A shallow site made largely of loops poses an awkward chemical problem: its exposed backbone and acidic side chains are already well served by water, and a binder must repay the cost of displacing that water. The target here, a bacterial phosphatidylethanolamine-binding protein, offered such a surface to a 72-residue minibinder. Nothing was measured: all structures and effects came from a structure prediction model.

Target sequence: MTIKSPAFEQNQSIPVLYTCEGDDINPSLVFSDIPENTKSLALIMSDPDAPRGTFTHWLIWNISPELTEIEENEWPEGAEQGLNDGGSLGYMGPCPGQGIHHYHFTLYALSKKLDVNSNIKKEGLEREIETCLIEKAELMGLYRRQN

Starting binder: RNKQKIFKYKLIIPGESKYKTKMFQLADEMKSKGYDLKISYSDDIMSFLIYSDDLELLKIFEEFFLKLEKNN

In silico complex, binder last:
């Protein structure tokens, strides 16, 4: 299983469009080689370099295993989004204060759909994922504040 | 389709995380009144990020925060 973006390469800069210095919208993400027994996908975007520990930028789950792409500024019908650590539902883009930060988009292939509350946090979602995880894959992008 | 609105204006309000509860409560009140906005808090820059098409709404948040800070 792989996760990629047409907007940036693995270990390369995330374009400003997808950050707090731009439009703060999610990039397009493309999924390949999803395991055949997958019943749902989940994705967690996180920054382990944040000053107060890992900052969760995006929690999304119950993505159809038949989807091969999350489009730019869009989340799939039927998918659910949780609270990010910025306090909003869905995507919050990179917004680092200093240095180069590493933004991890982790895709999880699951053997069932999840029945969880929309106010679930990263740790709660990870515990639910662990009960039914088939495979995981990661895309990492970089960002440094431009202004 | 499920799309996030792209707003015309962004206001950055520097402030301590202890003001998050009251700032997010104001945001919820404005949304319940039919305003379109997004609010986030960045720990890295210790600031509220408030997005809207309505400049007067952004001024309301700015004035509200100044009162919170003054009374604390």
């Amino acid at each position: 299983m792989t996760i990629k973006s047409p907007a940036f390469e693995q270990n390369q800069s995330i374009p400003v469009l997808y950050t707090c210095e731009g439009d703060d919208i999610n990039p397009s993400l493309v999924f390949s080689d999803i395991p055949e027994n997958t019943k749902s996908l989940a994705l967690i975007m996180s920054d382990p370099d944040a000053p107060r520990g890992t900052f969760t930028h995006w929690l999304i789950w119950n993505i159809s295993p038949e989807l091969t792409e999350i489009e730019e500024n869009e989340w799939p019908e039927g998918a659910e989004q949780g609270l990010n650590d910025g306090g909003s539902l869905g995507y919050m883009g990179p917004c680092p204060g200093q240095g180069i930060h590493h933004y991890h988009f982790t895709l999880y292939a699951l053997s069932k759909k999840l029945d969880v509350n929309s106010n679930i946090k990263k740790e709660g979602l990870e515990r639910e994922i662990e009960t039914c995880l088939i495979e995981k894959a990661e895309l990492m992008g970089l960002y440094r504040r431009q202004n | 389709r499920n799309k996030q609105k792209i707003f015309k204006y962004k206001l950055i309000i520097p402030g301590e995380s202890k003001y998050k509860t009251k700032m997010f409560q104001l945001a919820d009140e404005m949304k319940s009144k039919g305003y379109d906005l997004k609010i986030s808090y960045s720990d890295d820059i210790m600031s509220f990020l408030i997005y809207s098409d309505d400049l007067e709404l952004l001024k309301i948040f700015e004035e509200f925060f100044l009162k919170l800070e003054k009374n604390n």

Each candidate carried several binder edits and was compared with the baseline, the best design up to that point.

The first candidate had glycine in place of Arg1, valine in place of Lys20 and tyrosine in place of Ser40. Only the serine, on the second strand, had held a steady contact, with target Met92. Predicted affinity after these edits was essentially unchanged, and the baseline stood. Tyr40 hydrogen-bonded to target Asp24 and lay against Gly86 and Met92, but binder Lys38 lost its salt bridge to Asp24, so gains and losses may have cancelled.

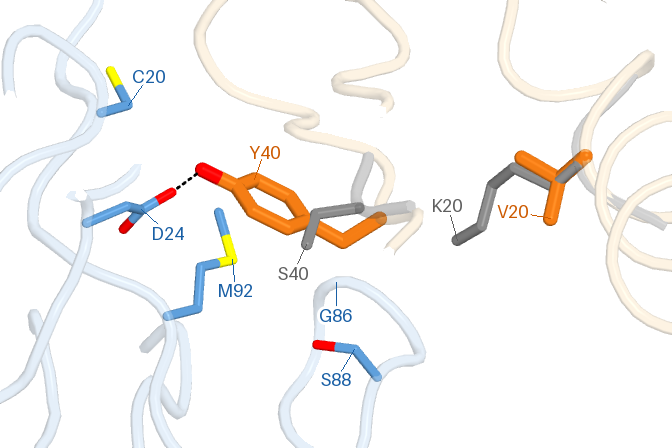
Tyrosine in place of Ser40 and valine in place of Lys20, with target Asp24, Gly86 and Met92; old side chains are gray, new ones orange and target residues blue. Only one of the repeated predictions is pictured each time, with dashes for its possible hydrogen bonds; the discussion ignores those that don't recur across predictions.

The second put lysine in place of Arg1, threonine in place of Asn2, glutamate in place of Lys10 and proline in place of Tyr51. Asn2 had bonded to the backbone of target Trp75, Lys10 to that of Cys20, and Tyr51 had rested on Asp24. Against the baseline, the edits sharply lowered predicted affinity. No reliable complex emerged; proline may have disrupted the third strand, and glutamate brought negative charge toward an acidic surface.

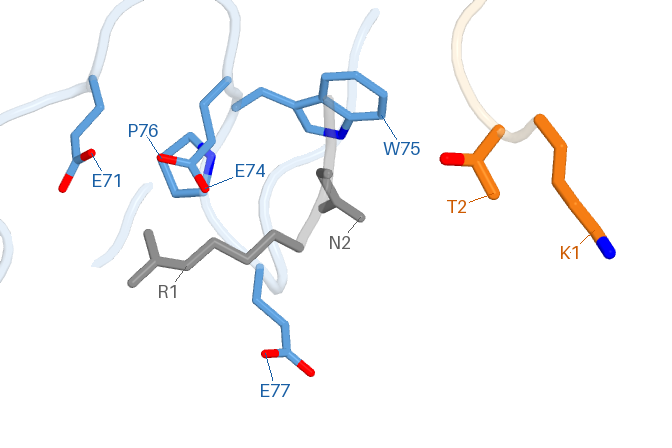
Threonine in place of Asn2 and lysine in place of Arg1, overlaid on the earlier pose near target Glu74 and Trp75.

The third combined glycine in place of Asn2, arginine in place of Lys38 and tyrosine in place of Ser40. The old residues had contacted target Trp75, Asp24 and Tyr91, and Met92, respectively. This variant was predicted to engage the target more strongly and became the baseline. Gly2 kept the Trp75 backbone bond, which needed no side chain. Arg38 held the salt bridge and bonded to the backbones of Asp24 and Tyr91, while binder Tyr40 and Tyr51 both hydrogen-bonded to Asp24. Arginine's broad charged group probably suited this crowded network.

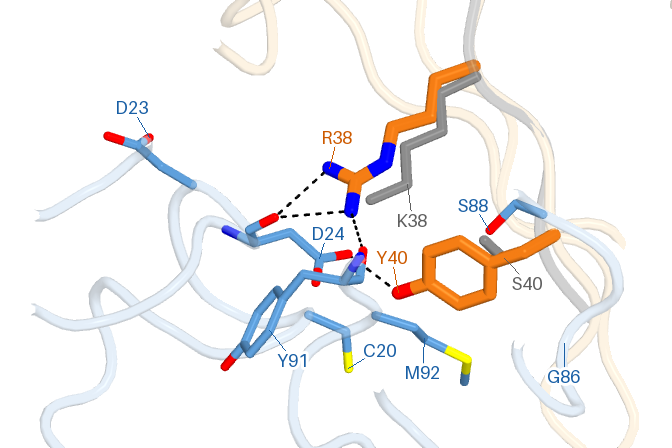
Arginine in place of Lys38 and tyrosine in place of Ser40, with target Asp24, Tyr91 and Met92.

The fourth had valine in place of both Arg1 and Ile6, alanine in place of Lys10 and tryptophan in place of Tyr40. Ile6 had lain against target Asp23, Lys10 had bonded to Cys20, and Tyr40 to Asp24. Modelled affinity was greatly reduced. Trp40 still bonded to Asp24 and reached Cys20 and Cys95, but Ala10 made no steady contact and binder Arg38 lost part of its hold on Asp24. The larger ring may have crowded the arginine.

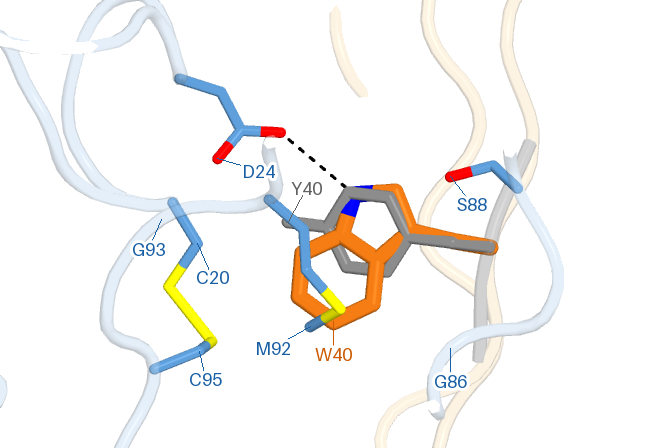
Tryptophan in place of Tyr40, with target Cys20, Asp24, Met92 and Cys95.

The fifth placed asparagine in place of Gly2, valine in place of Lys3, serine in place of Leu49 and isoleucine in place of Tyr51. Gly2 had bonded to target Trp75 and Tyr51 to Asp24; the others made only glancing contacts. The edits lowered predicted affinity far below baseline. Asn2 kept the backbone bond, but Ile51, lacking a hydroxyl, scarcely reached Asp24, and Ser49 had no steady partner. Weakening the third strand's contribution was a plausible cause.

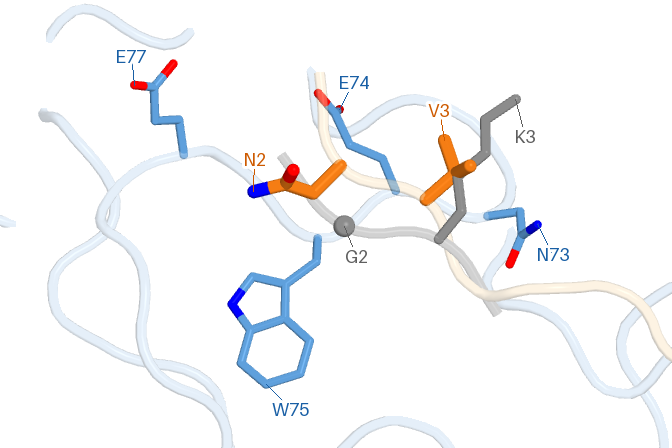
Asparagine in place of Gly2 and valine in place of Lys3, with target Asn73, Glu74 and Trp75.

The sixth carried leucine in place of Ile6, phenylalanine in place of Arg38, tryptophan in place of Tyr40 and glutamate in place of Asp44. Ile6 had touched target Asp23, Arg38 and Tyr40 had held Asp24, and Asp44 had sat against Pro51 and Pro96, near the like-charged Asp47. The variant was expected to bind far more weakly. Its placement was uncertain, perhaps because phenylalanine could supply neither arginine's charge nor its hydrogen bonds.

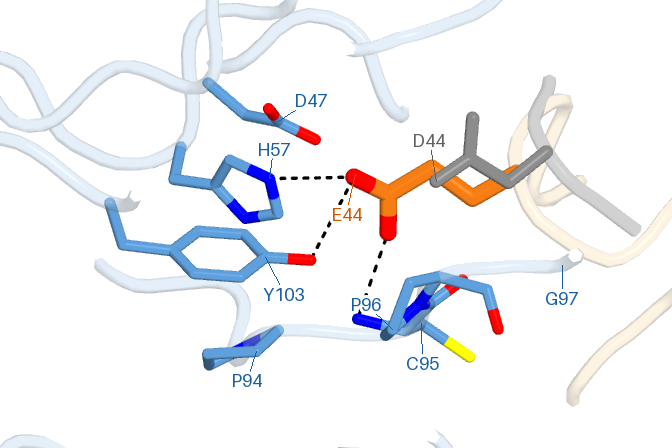
Glutamate in place of Asp44, with target Asp47, Pro96 and Gly97.

The seventh had tryptophan in place of Arg1, aspartate in place of Gln4, leucine in place of Ile39 and isoleucine in place of Tyr40. Gln4 had contacted target Ile25 and Asn73, and Tyr40 had bonded to Asp24; the other two only brushed the target. Predicted affinity fell steeply, with no dependable binding geometry. Isoleucine could not bond to Asp24, and the acidic surface may have repelled Asp4.

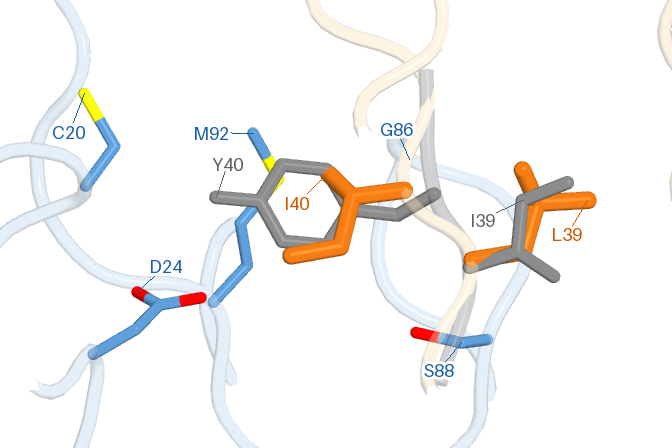
Isoleucine in place of Tyr40 and leucine in place of Ile39, with target Asp24, Ser88 and Met92.

The eighth used glutamine in place of Arg1, phenylalanine in place of Tyr40, valine in place of Ser42 and glutamate in place of Asp43. Besides Tyr40's hold on Asp24, the main contacts concerned were Asp43's, with target Arg52 and Phe55. Relative to the baseline, these edits greatly lowered computed affinity. The complex could not be modelled with confidence. Loss of the tyrosine hydroxyl was one possible reason, inseparable from the other edits.

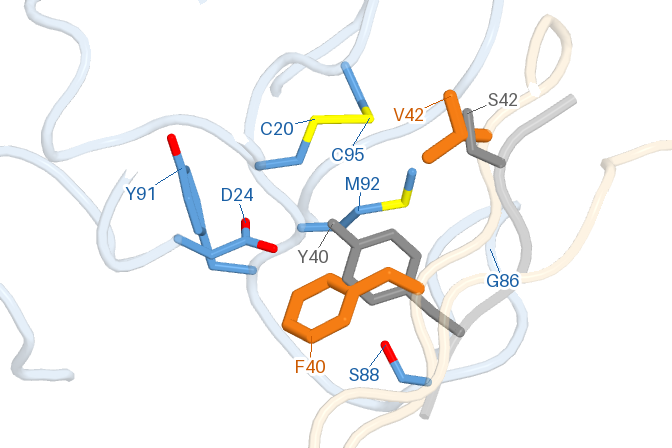
Phenylalanine in place of Tyr40 and valine in place of Ser42, overlaid on the earlier pose near target Asp24, Met92 and Cys95.

The ninth put leucine in place of Lys3, threonine in place of Tyr41 and phenylalanine in place of Asp44. Lys3 had grazed target Glu74, Tyr41 had shared a backbone bond with Gly86, and Asp44 had lain near Asp47. Predicted engagement was much weaker than the baseline's. No trustworthy pose remained to explain this, but removing a like-charge pairing evidently did not rescue the combination.

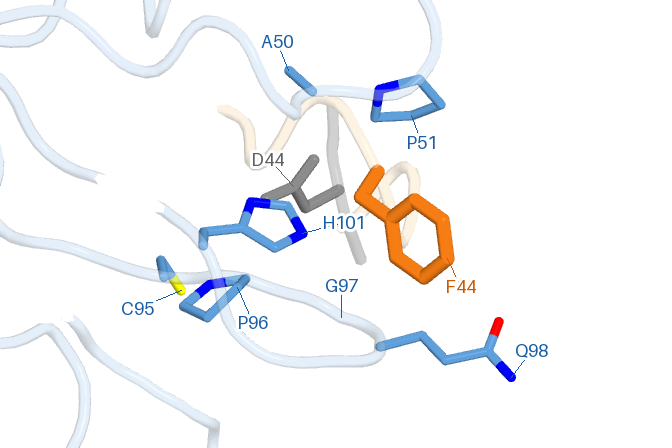
Phenylalanine in place of Asp44, with target Pro51, Pro96 and His101.

The tenth had serine in place of Gly2, threonine in place of Asp43 and glutamate in place of Asp44. These positions had met target Trp75, Arg52 and Phe55, and Pro51 and Pro96, respectively. Modelled affinity was markedly reduced. Ser2 kept its bond, and Glu44 added contacts, including a bond to the Gly97 backbone, yet stayed near Asp47. Thr43 hardly reached Arg52 or Phe55, a loss that may have outweighed those gains.

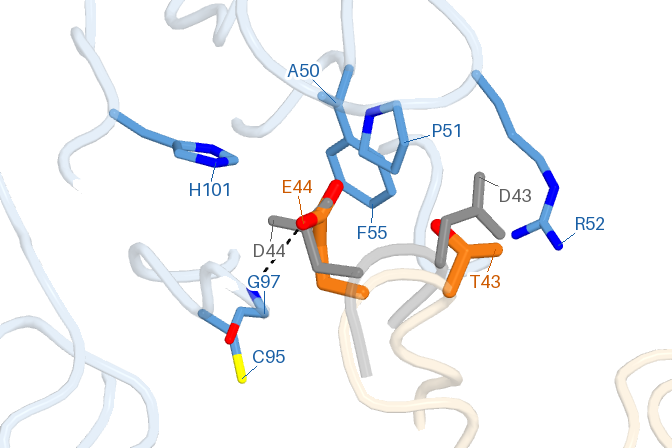
Glutamate in place of Asp44 and threonine in place of Asp43, with target Pro51, Arg52, Phe55 and Gly97.

The eleventh carried leucine in place of Arg1, tyrosine in place of Phe24, glutamate in place of Asp43 and isoleucine in place of Leu49. Phe24, on the first helix, had rested on target Gly87, and Asp43 on Arg52 and Phe55. The edits lowered predicted affinity from baseline. Glu43 formed a salt bridge with Arg52 and Tyr24 bonded to the Gly86 backbone, while Ile49 lacked a steady contact. The contacts did not readily explain the decline.

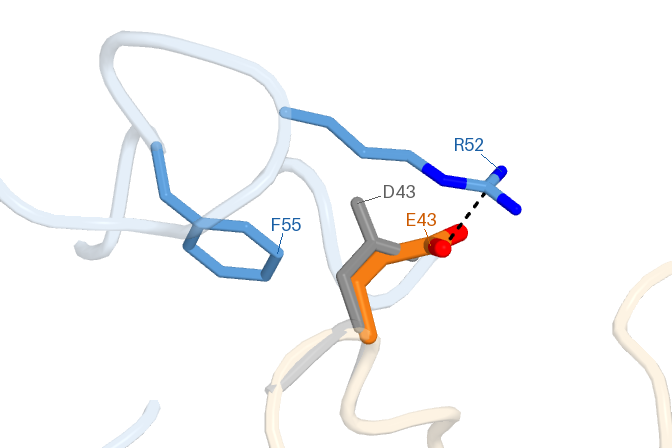
Glutamate in place of Asp43, with target Arg52 and Phe55.

The twelfth combined arginine in place of Lys3, glutamate in place of both Ser17 and Leu66, and proline in place of Asp43. Lys3 and Ser17 had merely grazed target Glu74 and Arg52, Asp43 had touched Arg52 and Phe55, and Leu66 had no partner. The variant was predicted to bind more strongly and became the baseline. Arg3 formed a salt bridge with Glu74, and Glu17 with Arg52; Pro43 lay against Phe55, and Glu66 stayed clear. Matching charges at both ends of the site probably helped.

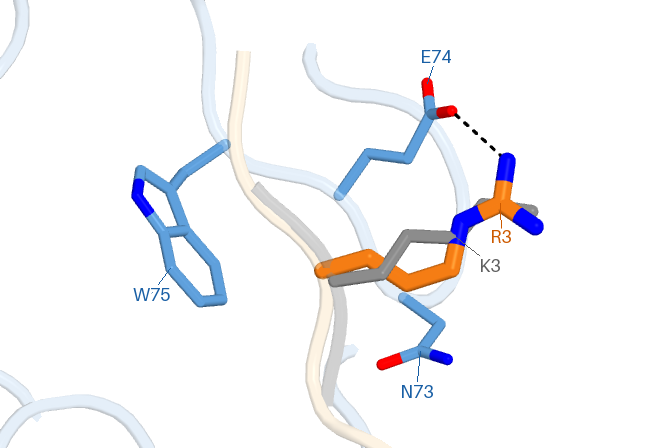
Arginine in place of Lys3, with target Asn73, Glu74 and Trp75.

The thirteenth had glycine in place of Arg1, alanine in place of both Gly15 and Ser42, and isoleucine in place of Leu49. Arg1 had by then paired with target Glu74, Ser42 had skimmed Met92 and Cys95, Leu49 had touched Cys20 and Cys95, and Gly15 nothing. Predicted affinity improved, and all four edits entered the baseline. The Gly1 backbone bonded to Glu77, Ala42 settled against Cys95, and Ile49 kept Cys20. A snugger nonpolar fit may have contributed, although Ala15, without target contacts, could have acted through the fold.

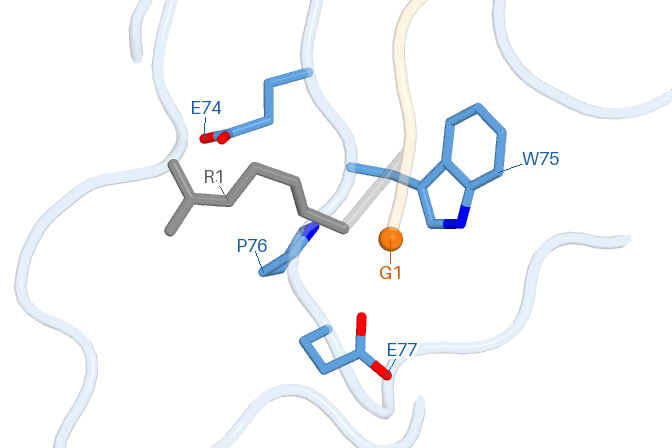
Glycine in place of Arg1, with target Glu74 and Glu77.

The fourteenth put arginine in place of Gly1, methionine in place of Gly2, leucine in place of Ile49 and phenylalanine in place of Tyr51. The old residues had contacted target Glu77, Trp75, Cys20 and Asp24, respectively. Computed affinity dropped below baseline. Met2 added contact with Trp75, but the Glu77 bond vanished, Leu49 only brushed Cys20, and Phe51 touched Asp24 without hydrogen-bonding. The lost polar bonds likely mattered more than the added surface.

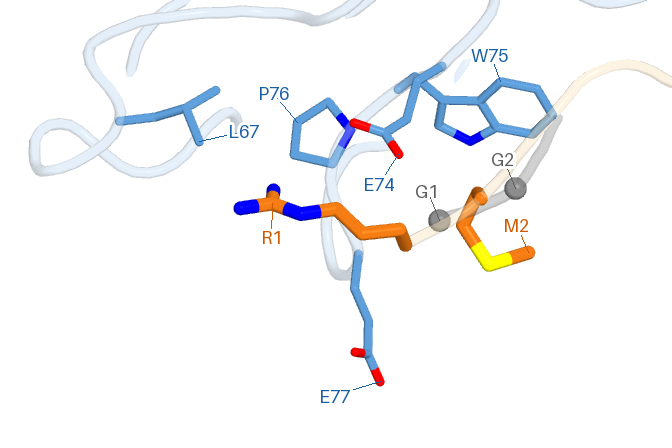
Methionine in place of Gly2 and arginine in place of Gly1, with target Trp75 and Glu77.

The fifteenth used tryptophan in place of Gly2, serine in place of Phe24, methionine in place of Ala42 and isoleucine in place of Pro43. These had met target Trp75, Gly87, Cys95 and Phe55, respectively. The variant was predicted to engage far less strongly. The enlarged side chains all added contacts, but Ser24 lost Gly87, and binder Gly1 moved its bond from Glu77 to Glu74. Bulk may have displaced the binder's N-terminal loop.

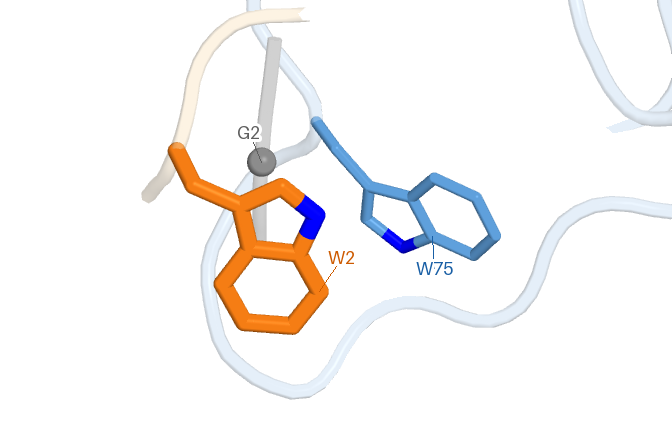
Tryptophan in place of Gly2, with target Trp75.

The sixteenth had leucine in place of Gly2, tyrosine in place of both Lys20 and Ile39, and phenylalanine in place of Ala42. Gly2 had bonded to target Trp75 and Ala42 had touched Cys95; the others were marginal. Predicted affinity was greatly reduced. Leu2 lay against Trp75 and Phe42 reached Met92, while the new tyrosines remained peripheral. Binder Tyr40 lost its bond to Asp24 and Gly1 its bond to Glu77, suggesting that the added bulk shifted the interface.

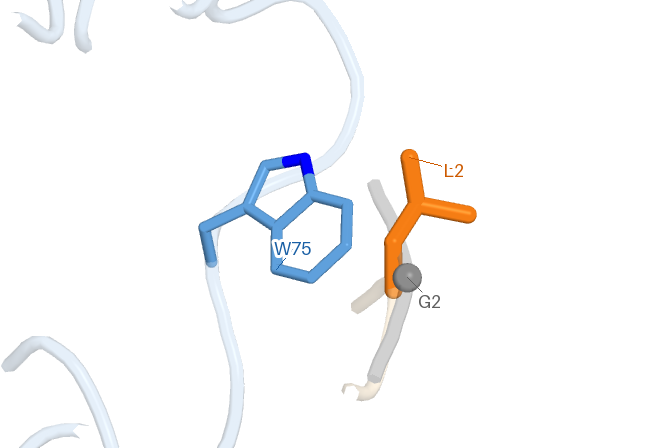
Leucine in place of Gly2, with target Trp75.

The best design was the thirteenth candidate, which also inherited the edits of the third and twelfth. It had a confidently modelled interface and far higher predicted affinity than the starting binder.

Final binder: GGRQKIFKYKLIIPAEEKYKTKMFQLADEMKSKGYDLRIYYAPDIMSFIIYSDDLELLKIFEEFFEKLEKNN

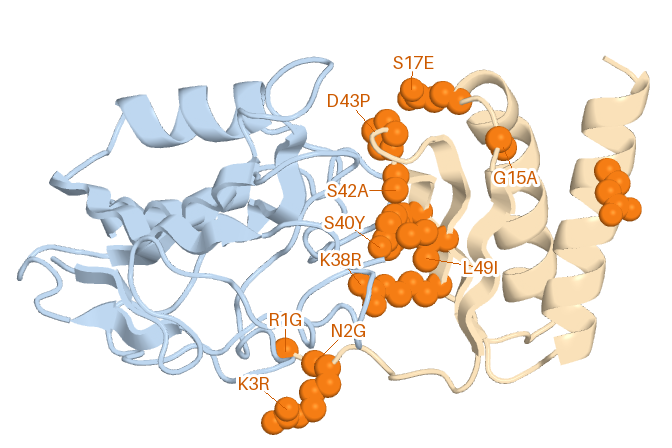
The final complex, with the target pale blue, the binder pale orange and side chains that differ from the start as orange spheres.

Although no edit was tested alone, the predictions favored surrounding target Asp24 with a positive charge and hydrogen-bond donors: binder Arg38, Tyr40 and Tyr51. They also favored complementary charges at the edges, with Arg3 facing target Glu71 and Glu74, and Glu17 facing Arg52. Bonds to the target backbone came from Gly2 at Trp75, Lys10 at Cys20 and Tyr41 at Gly86. Compact nonpolar side chains suited the rest, with Ala42 on target Cys95, Pro43 on Phe55 and Ile49 on Cys20, while Phe24 covered Gly87. The combinations to avoid, by these predictions, were those that replaced either tyrosine at Asp24, added bulk at binder positions 2 and 42, or put glutamate or phenylalanine in place of Asp44, even where they added contacts.